Reading a nanobody interface on UPF0102 protein CL838_01335, one change at a time

The residue to notice first on this target is a lysine in the middle of a strand, with mostly greasy or aromatic neighbours: it is the obvious place for a binder to put a negative charge. The target is UPF0102 protein CL838_01335 from a Crocinitomicaceae bacterium, and the binder is a nanobody. All the structures here are models, so anything said about binding is a prediction drawn from them, not a measurement.

Target sequence: MQNTRSIGNKGELIALNYFKSLGYTLLQKNWRVLKMEIDMILSFQENIVFVEVKYRENRYYKMAELLSISQEKRLVEAMDIYIRDNEIDCEPRFDLIFVSNQYGINKIYHFPSYIQPTL
Starting nanobody sequence: QVQLVESGGGSVQAGGSLRLSCAASGSTSNIYIYGWFRQAPGKEREGVAALIVDSGSTYYANSVKGRFTVSLDNAKNTVYLQMNSLKPEDTALYYCAAYWLIRKTEYLIEGELYWGQGTQVTVSA

The two are predicted to dock like this:
Amino acid sequence: MQNTRSIGNKGELIALNYFKSLGYTLLQKNWRVLKMEIDMILSFQENIVFVEVKYRENRYYKMAELLSISQEKRLVEAMDIYIRDNEIDCEPRFDLIFVSNQYGINKIYHFPSYIQPTL
Amino acid sequence: QVQLVESGGGSVQAGGSLRLSCAASGSTSNIYIYGWFRQAPGKEREGVAALIVDSGSTYYANSVKGRFTVSLDNAKNTVYLQMNSLKPEDTALYYCAAYWLIRKTEYLIEGELYWGQGTQVTVSA
């Protein structure tokens, strides 16, 4: 029986390696503010990229299970605090990564700009 | 599907050089990125170098920049890591990795990650 910490680390490590392979630089991992957490904060070219990681064993993603509206609002609030507190002036992007180990193969589903600003 | 086989690891004294090879076989035309990673005992696996196949663009970790060079021989489907000015802190198990692209749209990049078995590099003082 895997513990929760080991399972969470597996998905985040796979996602971090994916982004590093693409030339991204890690700024923060598991950054917490108030009651919120952002799994990864990275930089790439002229962007700061916030990432939520989902990991499942032997399971495909379902759109309805990726993020709830309330989870999305909390992540945007946390992102806004990081931007303000660190005086970031570049364009932010909030991606979602879904990772699974399907029959011994690591599958990666990268949703760039998954969280969109609302009017 | 892709298989990756590393070779060229071994022992060398500090200041020496090694060249690692990674031969890719199978459905190699969909490989988008080749990467070299390493893992020292008690440490997390880290990216060392990467090459984007279509553009030839390369990435290097700060700890190896200027000393290591990644290159690709398309005719042989083989990616190389030339390691110069080796230091004891470069001692690790070195892995070849390939990101195999299934599909890319404006909303989703879908792929599979393949790993080699690793080849040991040991740098003595």
């Amino acid at each position: 029986m895997q513990n929760t910490r080991s399972i969470g680390n597996k998905g985040e490590l796979i996602a971090l390696n994916y982004f590093k392979s693409l030339g991204y630089t890690l700024l923060q991992k598991n950054w917490r503010v108030l009651k919120m957490e952002i799994d990864m904060i990275l930089s790439f070219q002229e962007n700061i990229v916030f990432v939520e990681v989902k990991y499942r064993e032997n399971r495909y993603y379902k759109m309805a299970e990726l993020l709830s509206i309330s989870q999305e609002k909390r992540l945007v609030e946390a992102m806004d605090i990081y931007i303000r507190d660190n005086e970031i002036d570049c364009e932010p992007r909030f991606d979602l990564i879904f990772v699974s180990n399907q029959y011994g193969i690591n599958k990666i589903y990268h949703f760039p700009s998954y969280i969109q600003p609302t009017l | 599907q892709v298989q990756l086989v590393e070779s060229g690891g071994g022992s060398v004294q500090a200041g020496g050089s090694l060249r690692l090879s990674c031969a890719a076989s199978g459905s190699t035309s969909n490989i988008y990125i080749y990467g070299w990673f390493r893992q020292a005992p008690g440490k997390e696996r880290e990216g060392v170098a990467a090459l984007i196949v279509d553009s030839g663009s390369t990435y290097y970790a700060n700890s190896v920049k200027g000393r290591f060079t990644v290159s690709l021989d398309n005719a042989k489907n083989t990616v190389y890591l030339q390691m110069n000015s080796l230091k004891p802190e470069d001692t690790a198990l070195y892995y070849c990795a390939a990101y195999w692209l299934i599909r890319k749209t404006e909303y989703l990049i879908e792929g599979e990650l393949y790993w080699g078995q690793g080849t040991q590099v040991t740098v003595s003082a």

Residues are numbered sequentially along each chain. The lysine is the target's Lys107, in the strand from Ile105 to Phe111. In the starting design, CDR3 runs along that strand: binder residues Ile109, Gly111 and Leu113 make backbone hydrogen bonds to target residues His110, Ile108 and Asn106, while binder Glu112 forms a salt bridge with Lys107. The other half of the site is a target helix, where binder Ile33, Ala50 and Tyr99 rest against Leu22, Ser21 and Tyr18. This design is the first reference. Each mutant is compared with the current reference and replaces it only if it does better.

The first mutant carries one change in CDR3, leucine 108 to alanine. It underperforms the reference in silico by a wide margin. Leu108 sits against the target's Tyr109 and Phe111, and the model finds no reliable placement for the alanine version. Alanine probably offers too little nonpolar surface to those two rings. The reference stays.

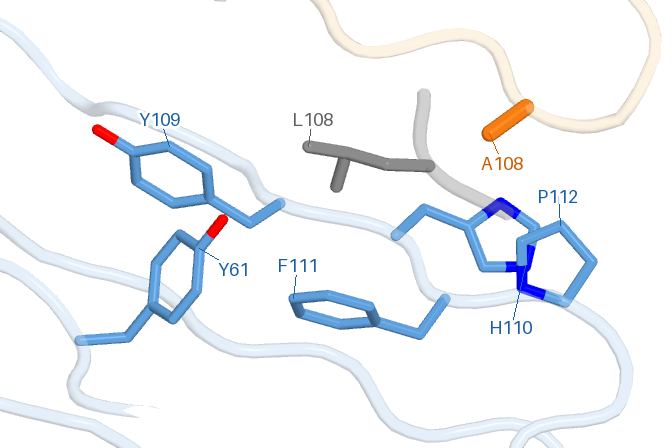
Leucine 108 to alanine, with the old side chain gray, the new one orange and target residues including Tyr109 and Phe111 blue; the mutant is laid onto the earlier pose. Here and below, any dashes link polar atoms that lie close in one sampled model; the discussion ignores those that don't recur across predictions.

Next is isoleucine 33 to methionine, in CDR1. This mutant also falls far short of the reference in silico. Ile33 touches the target's Leu22, whereas Met33 touches Ser21 instead. Elsewhere, binder Leu113 gains Ile14 and Asn106, and binder Tyr114 gains Ile105. With contacts gained as well as moved, the contact list does not explain so large a drop. The reference is unchanged.

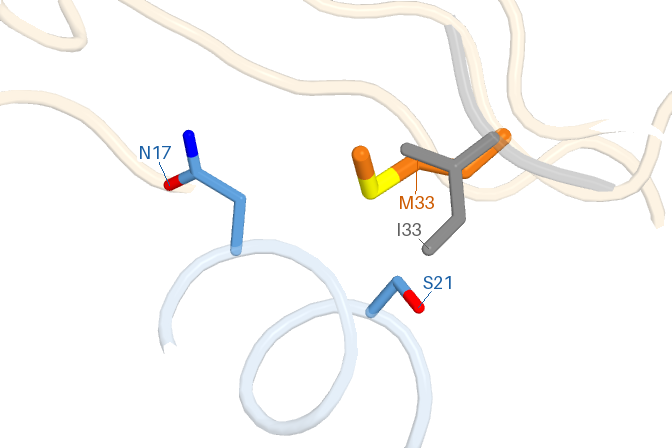
Isoleucine 33 to methionine near the target's Asn17 and Ser21, with the old binder laid onto the new pose.

Another mutant returns to position 108, this time with leucine 108 to phenylalanine. In silico it underperforms heavily. The leucine's contacts with the target's Tyr109 and Phe111 are not replaced by any dependable new ones. Since phenylalanine is certainly nonpolar, its extra bulk is the likelier problem. The reference holds.

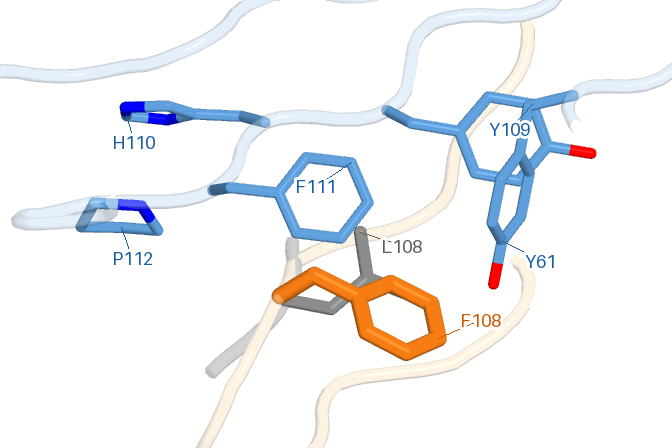
Leucine 108 to phenylalanine, with the target's Tyr109, Phe111 and neighbouring residues.

Tyrosine 114 to glycine comes next, near the end of CDR3. The reference outperforms it in silico, again by a large margin. That is surprising on contacts alone, because Tyr114 only grazes the target's Ile105. The glycine version has no trustworthy modelled placement, and the contacts don't say why. The reference remains in place.

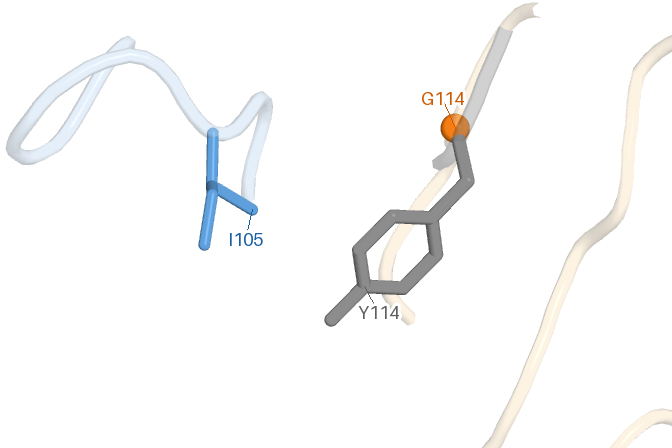
Tyrosine 114 to glycine beside the target's Ile105, with the mutant laid onto the earlier pose.

The next mutant tests the charge that faces Lys107: glutamate 112 to aspartate. It does far worse than the reference in silico. Glu112 bridges to the target's Lys107 and also lies against Ile105. Aspartate keeps the negative charge, but no confident placement results. Its side chain is one carbon shorter, so reach is a plausible reason. The reference carries on.

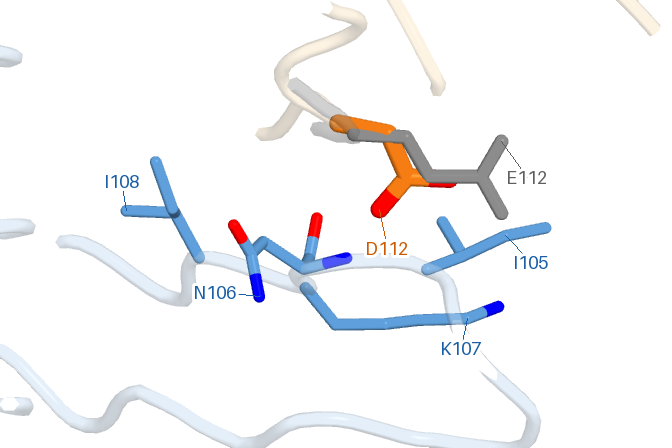
Glutamate 112 to aspartate, with the target's Ile105, Asn106, Lys107 and Ile108; the mutant is laid onto the earlier pose.

One position earlier, a mutant has glycine 111 to aspartate. It greatly underperforms in silico. Gly111 contributes a backbone hydrogen bond to the target's Ile108, and with aspartate the model no longer settles on a dependable arrangement. A likely cost is placing a charge beside nonpolar Ile108. The reference is kept.

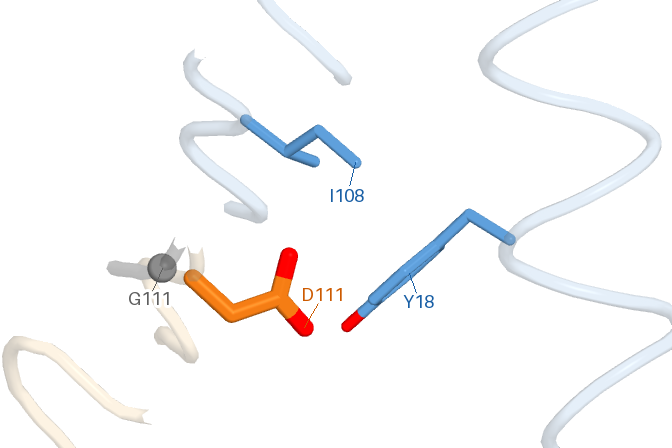
Glycine 111 to aspartate, with the target's Tyr18 and Ile108; the mutant is laid onto the earlier pose.

A double mutant then combines glycine 111 to alanine with glutamate 112 to methionine. The pair trails the reference by a long way in silico. The backbone bond to the target's Ile108 and the salt bridge to Lys107 both lack a confident counterpart in the new model. Methionine has no charge to offer Lys107, which probably hurts, but the pair cannot show how much each change costs. The reference stands.

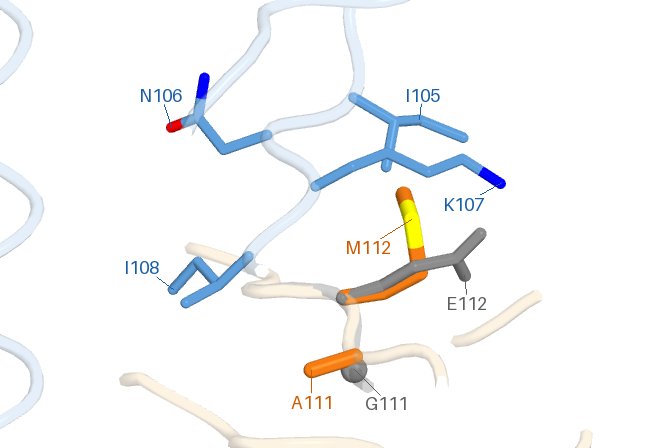
Glycine 111 to alanine and glutamate 112 to methionine, with target residues Ile105 to Ile108; the mutant is laid onto the earlier pose.

In CDR2, a mutant takes isoleucine 52 to threonine. This one outperforms the reference in silico and becomes the new reference. Ile52 has no steady contact with the target, while the Thr52 side chain hydrogen-bonds to the backbone of Ser21. Binder Tyr59 also moves from Gly23 to Lys20, and Leu113 reaches Ile14. The likely reason is that a small polar group suits this polar spot better than a purely nonpolar one.

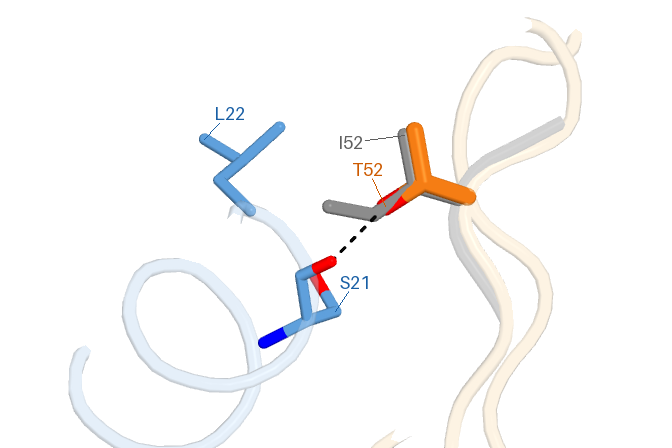
Isoleucine 52 to threonine near the target's Ser21 and Leu22, with the old binder laid onto the new pose.

The next double mutant pairs leucine 108 to isoleucine with isoleucine 109 to valine. It outperforms the reference in silico, so both changes are carried forward. Ile108 keeps the target's Phe111 but drops Tyr109. Val109 keeps the backbone hydrogen bond to His110 but loses the side-chain packing there. On paper these are losses, so the contacts leave the gain unexplained, and the credit cannot be divided.

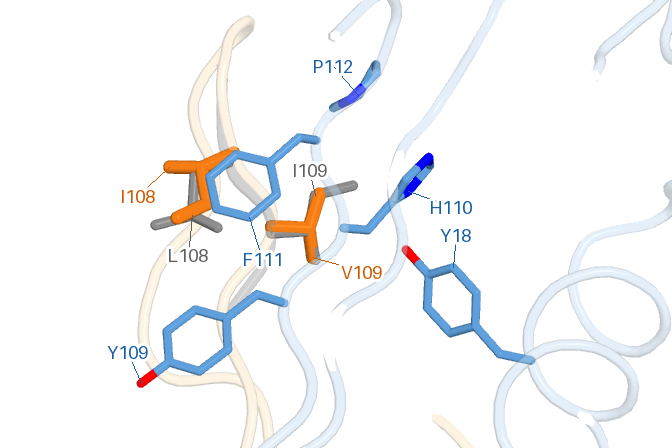
Leucine 108 to isoleucine and isoleucine 109 to valine, with target residues Tyr18 and Tyr109 to Pro112.

Two changes follow together: tyrosine 59 to tryptophan in CDR2 and isoleucine 102 to glutamine in CDR3. The mutant underperforms by a large margin in silico. Tyr59 had rested on the target's Lys20 and Ile102 had grazed Lys107; neither replacement makes a steady contact, and the whole binder sits differently. Tryptophan's size may be part of the trouble, though the pair does not isolate it. The reference does not move.

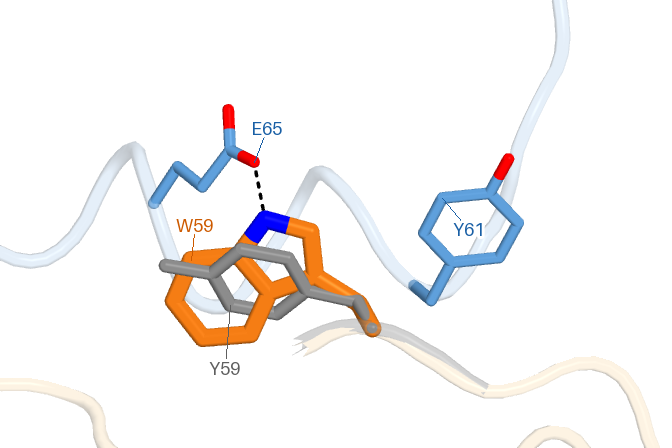
Tyrosine 59 to tryptophan near the target's Tyr61 and Glu65, with the old binder laid onto the new pose.

Another pair is threonine 52 to isoleucine and tyrosine 99 to leucine. In silico, it ends up far behind the reference. Isoleucine gives up the hydrogen bond to the backbone of Ser21. In this reference, Tyr99 hydrogen-bonds to Asn17 and the backbone of Ile14 and also covers Ile14, Tyr18 and Ile108; Leu99 retains only Tyr18. Leucine has no hydroxyl, so those hydrogen bonds cannot survive. Which change costs more stays open, and the reference remains.

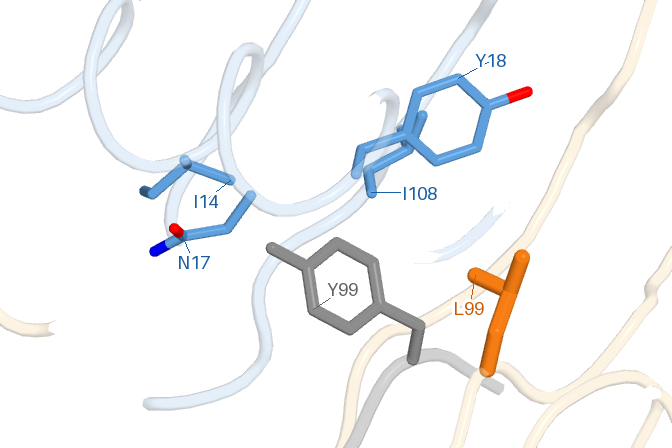
Tyrosine 99 to leucine, with the target's Ile14, Asn17, Tyr18 and Ile108.

Position 99 changes again in a mutant with tyrosine 99 to lysine and glutamate 106 to glutamine. The reference wins easily in silico. Glu106 only skims the target's Pro112, so Tyr99 had more contacts to lose, and neither new residue has a confident placement. A charged, nonaromatic lysine is probably a poor stand-in among Ile14, Tyr18 and Ile108. The reference is retained.

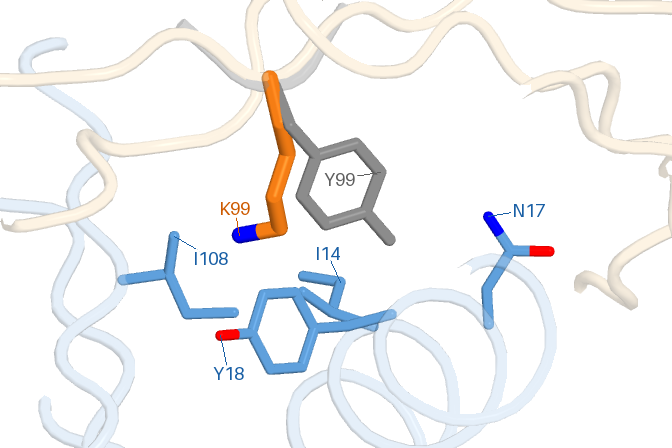
Tyrosine 99 to lysine, with the target's Ile14, Asn17, Tyr18 and Ile108; the mutant is laid onto the earlier pose.

Glycine 35 to asparagine, in CDR1, is paired with leucine 113 to phenylalanine, in CDR3. In silico this mutant underperforms the reference badly. Yet Asn35 gains a hydrogen bond to the target's Asn17, although Tyr99 loses its own there, and Phe113 keeps every contact that Leu113 had. The contacts do not account for the size of the drop. The reference is unaltered.

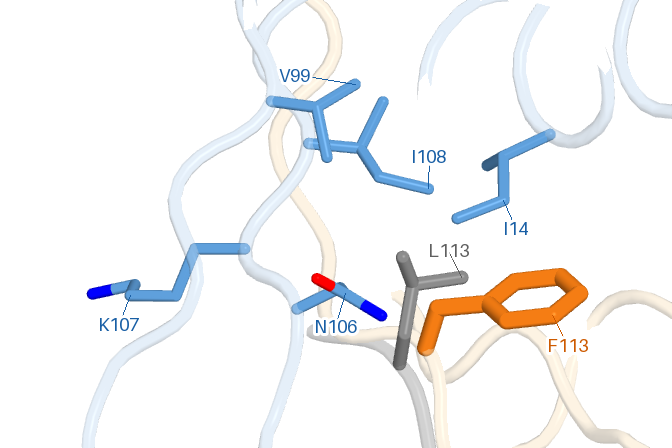
Leucine 113 to phenylalanine, with target residues including Ile14, Asn106 and Ile108.

The following mutant joins tyrosine 99 to glutamine with isoleucine 108 to leucine. It lands well below the reference in silico, with no dependable placement for either residue. Leucine 108 was already present in the starting design, so the loss of the aromatic ring at 99 is the more suspicious change, though the pair can't prove it. The reference stays put.

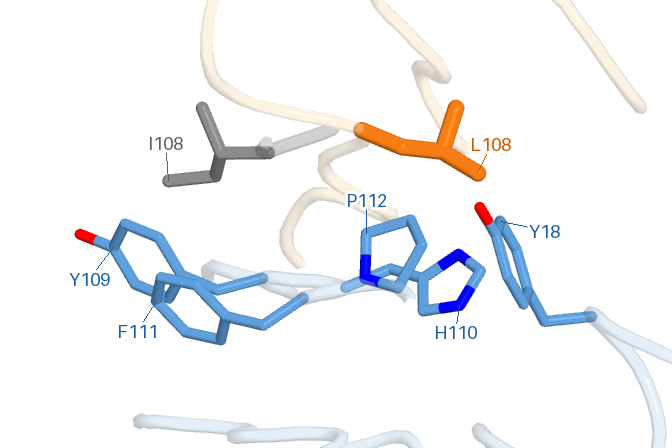
Isoleucine 108 to leucine, with target residues Tyr18 and Tyr109 to Pro112; the mutant is laid onto the earlier pose.

Four changes arrive together: tyrosine 59 to serine, glutamate 106 to proline, isoleucine 108 to leucine and glycine 111 to leucine. The mutant outperforms the reference in silico, and all four are carried forward. The Ser59 side chain hydrogen-bonds to the backbone of Lys20 and Ser21. Leu108 touches both Tyr109 and Phe111, and Leu111 adds Tyr18 while keeping its backbone bond to Ile108. Pro106 still only skims Pro112. Glu112 also regains its salt bridge with Lys107. The extra nonpolar contact probably helps, but no single change can claim the gain.

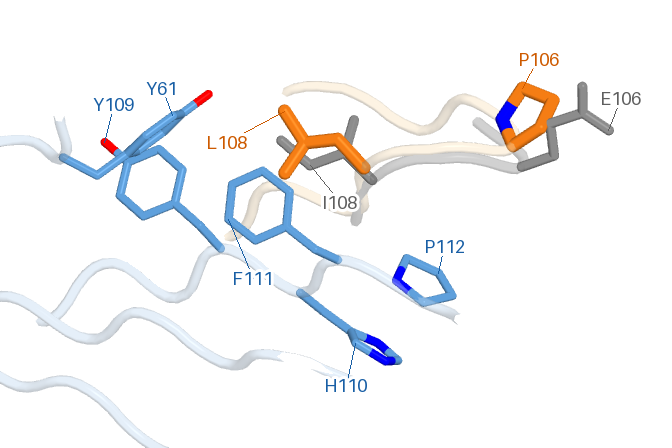
Isoleucine 108 to leucine and glutamate 106 to proline, with target residues including Tyr61, Tyr109, Phe111 and Pro112.

Glutamate 112 to lysine is a single change on this new reference. It underperforms by a large margin in silico. The salt bridge to the target's Lys107 and the contact with Ile105 give way to no confident placement. Two positive charges facing each other should repel, which is the likely reason. The reference survives.

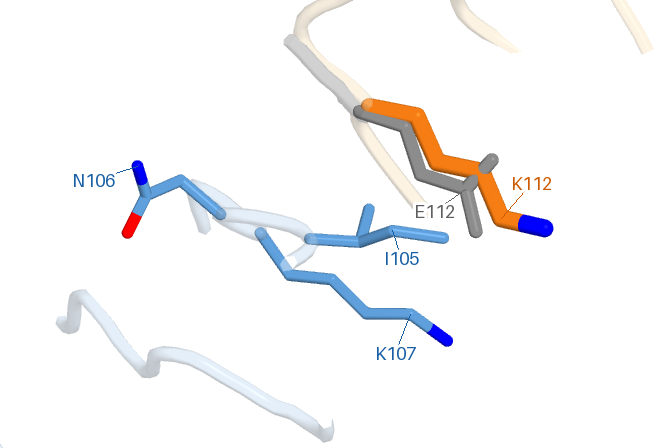
Glutamate 112 to lysine, with the target's Ile105, Asn106 and Lys107; the mutant is laid onto the earlier pose.

A quadruple mutant has serine 59 to phenylalanine, tyrosine 99 to phenylalanine, leucine 108 to glutamate and glutamate 112 to aspartate. In silico it is far worse than the reference. None of the four new side chains is placed with confidence, so their contacts with the helix and strand cannot be counted on. Glutamate 108 puts a charge where Leu108 met Tyr109 and Phe111, a probable penalty, but the shares can't be separated. The reference is not replaced.

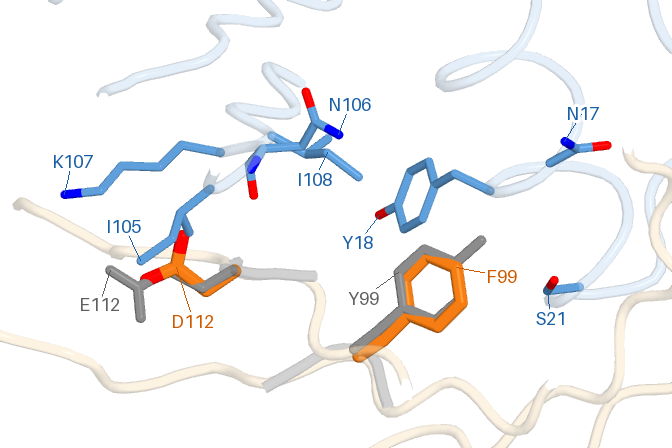
Tyrosine 99 to phenylalanine and glutamate 112 to aspartate, with target residues including Tyr18, Ser21 and Lys107; the mutant is laid onto the earlier pose.

The next mutant combines valine 109 to isoleucine with leucine 111 to serine. It underperforms the reference in silico, though less severely than most of the mutants that fell short. Ile109 gains packing on His110, but Ser111 loses Tyr18 and keeps only the backbone bond to Ile108. Binder Tyr32 also loses Leu22, and Ser59 loses its bond to the backbone of Ser21. Serine's smaller, more polar side chain plausibly explains the lost Tyr18 contact. The reference stays as it was.

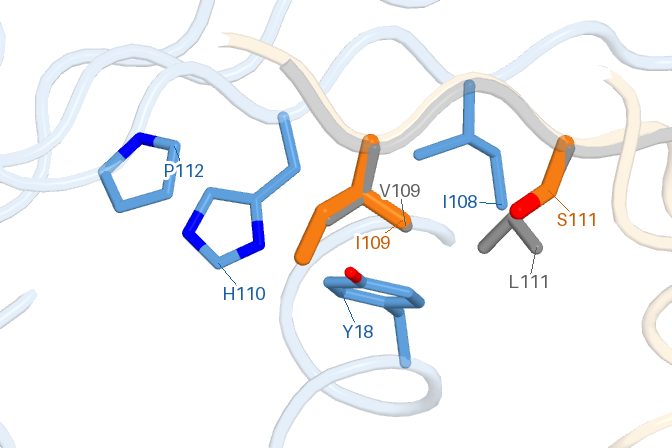
Valine 109 to isoleucine and leucine 111 to serine, with the target's Tyr18, Ile108, His110 and Pro112.

That was the last mutant, so the best design overall is the one with the four joint changes. Against the starting design it carries Thr52, Ser59, Pro106, Val109 and Leu111, with Leu108 back in place, and it outperforms that start by a large margin in silico.

Final nanobody sequence: QVQLVESGGGSVQAGGSLRLSCAASGSTSNIYIYGWFRQAPGKEREGVAALTVDSGSTSYANSVKGRFTVSLDNAKNTVYLQMNSLKPEDTALYYCAAYWLIRKTPYLVELELYWGQGTQVTVSA

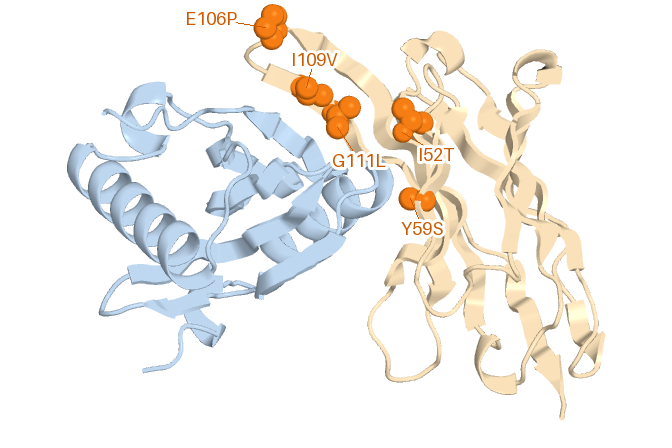
The whole final complex, with the target pale blue, the binder pale orange and the side chains that differ from the start as orange spheres.

What does this target want from a binder? The predictions favor a CDR3 that lines up along the strand from Ile105 to Phe111 through backbone hydrogen bonds, with side chains chosen for each neighbour. At 112, keep glutamate: aspartate and lysine each fail alone, so both the charge and the reach appear to matter opposite Lys107. At 108, use a mid-sized aliphatic residue for Phe111 and Tyr109. Leucine and isoleucine both appear in successful designs, while alanine and phenylalanine fail alone and glutamate fails in company.

At 99, keep tyrosine against Tyr18 and Ile108. Leucine, lysine, glutamine and phenylalanine all appear in losing mutants, though never alone. At 111, avoid aspartate; leucine looks useful against Tyr18, but only joint changes support it. Valine at 109 is likewise supported only in combination.

Facing the helix, small polar side chains that reach the backbone near Ser21 look favorable: threonine at 52 on its own evidence, serine at 59 more tentatively. Large aromatics in place of the residue at 59 appear only in losing combinations. Leave isoleucine 33 and tyrosine 114 alone, since each single change there is costly for reasons the contacts don't reveal. Treat glycine 35 and leucine 113 with similar caution, because they were changed only together.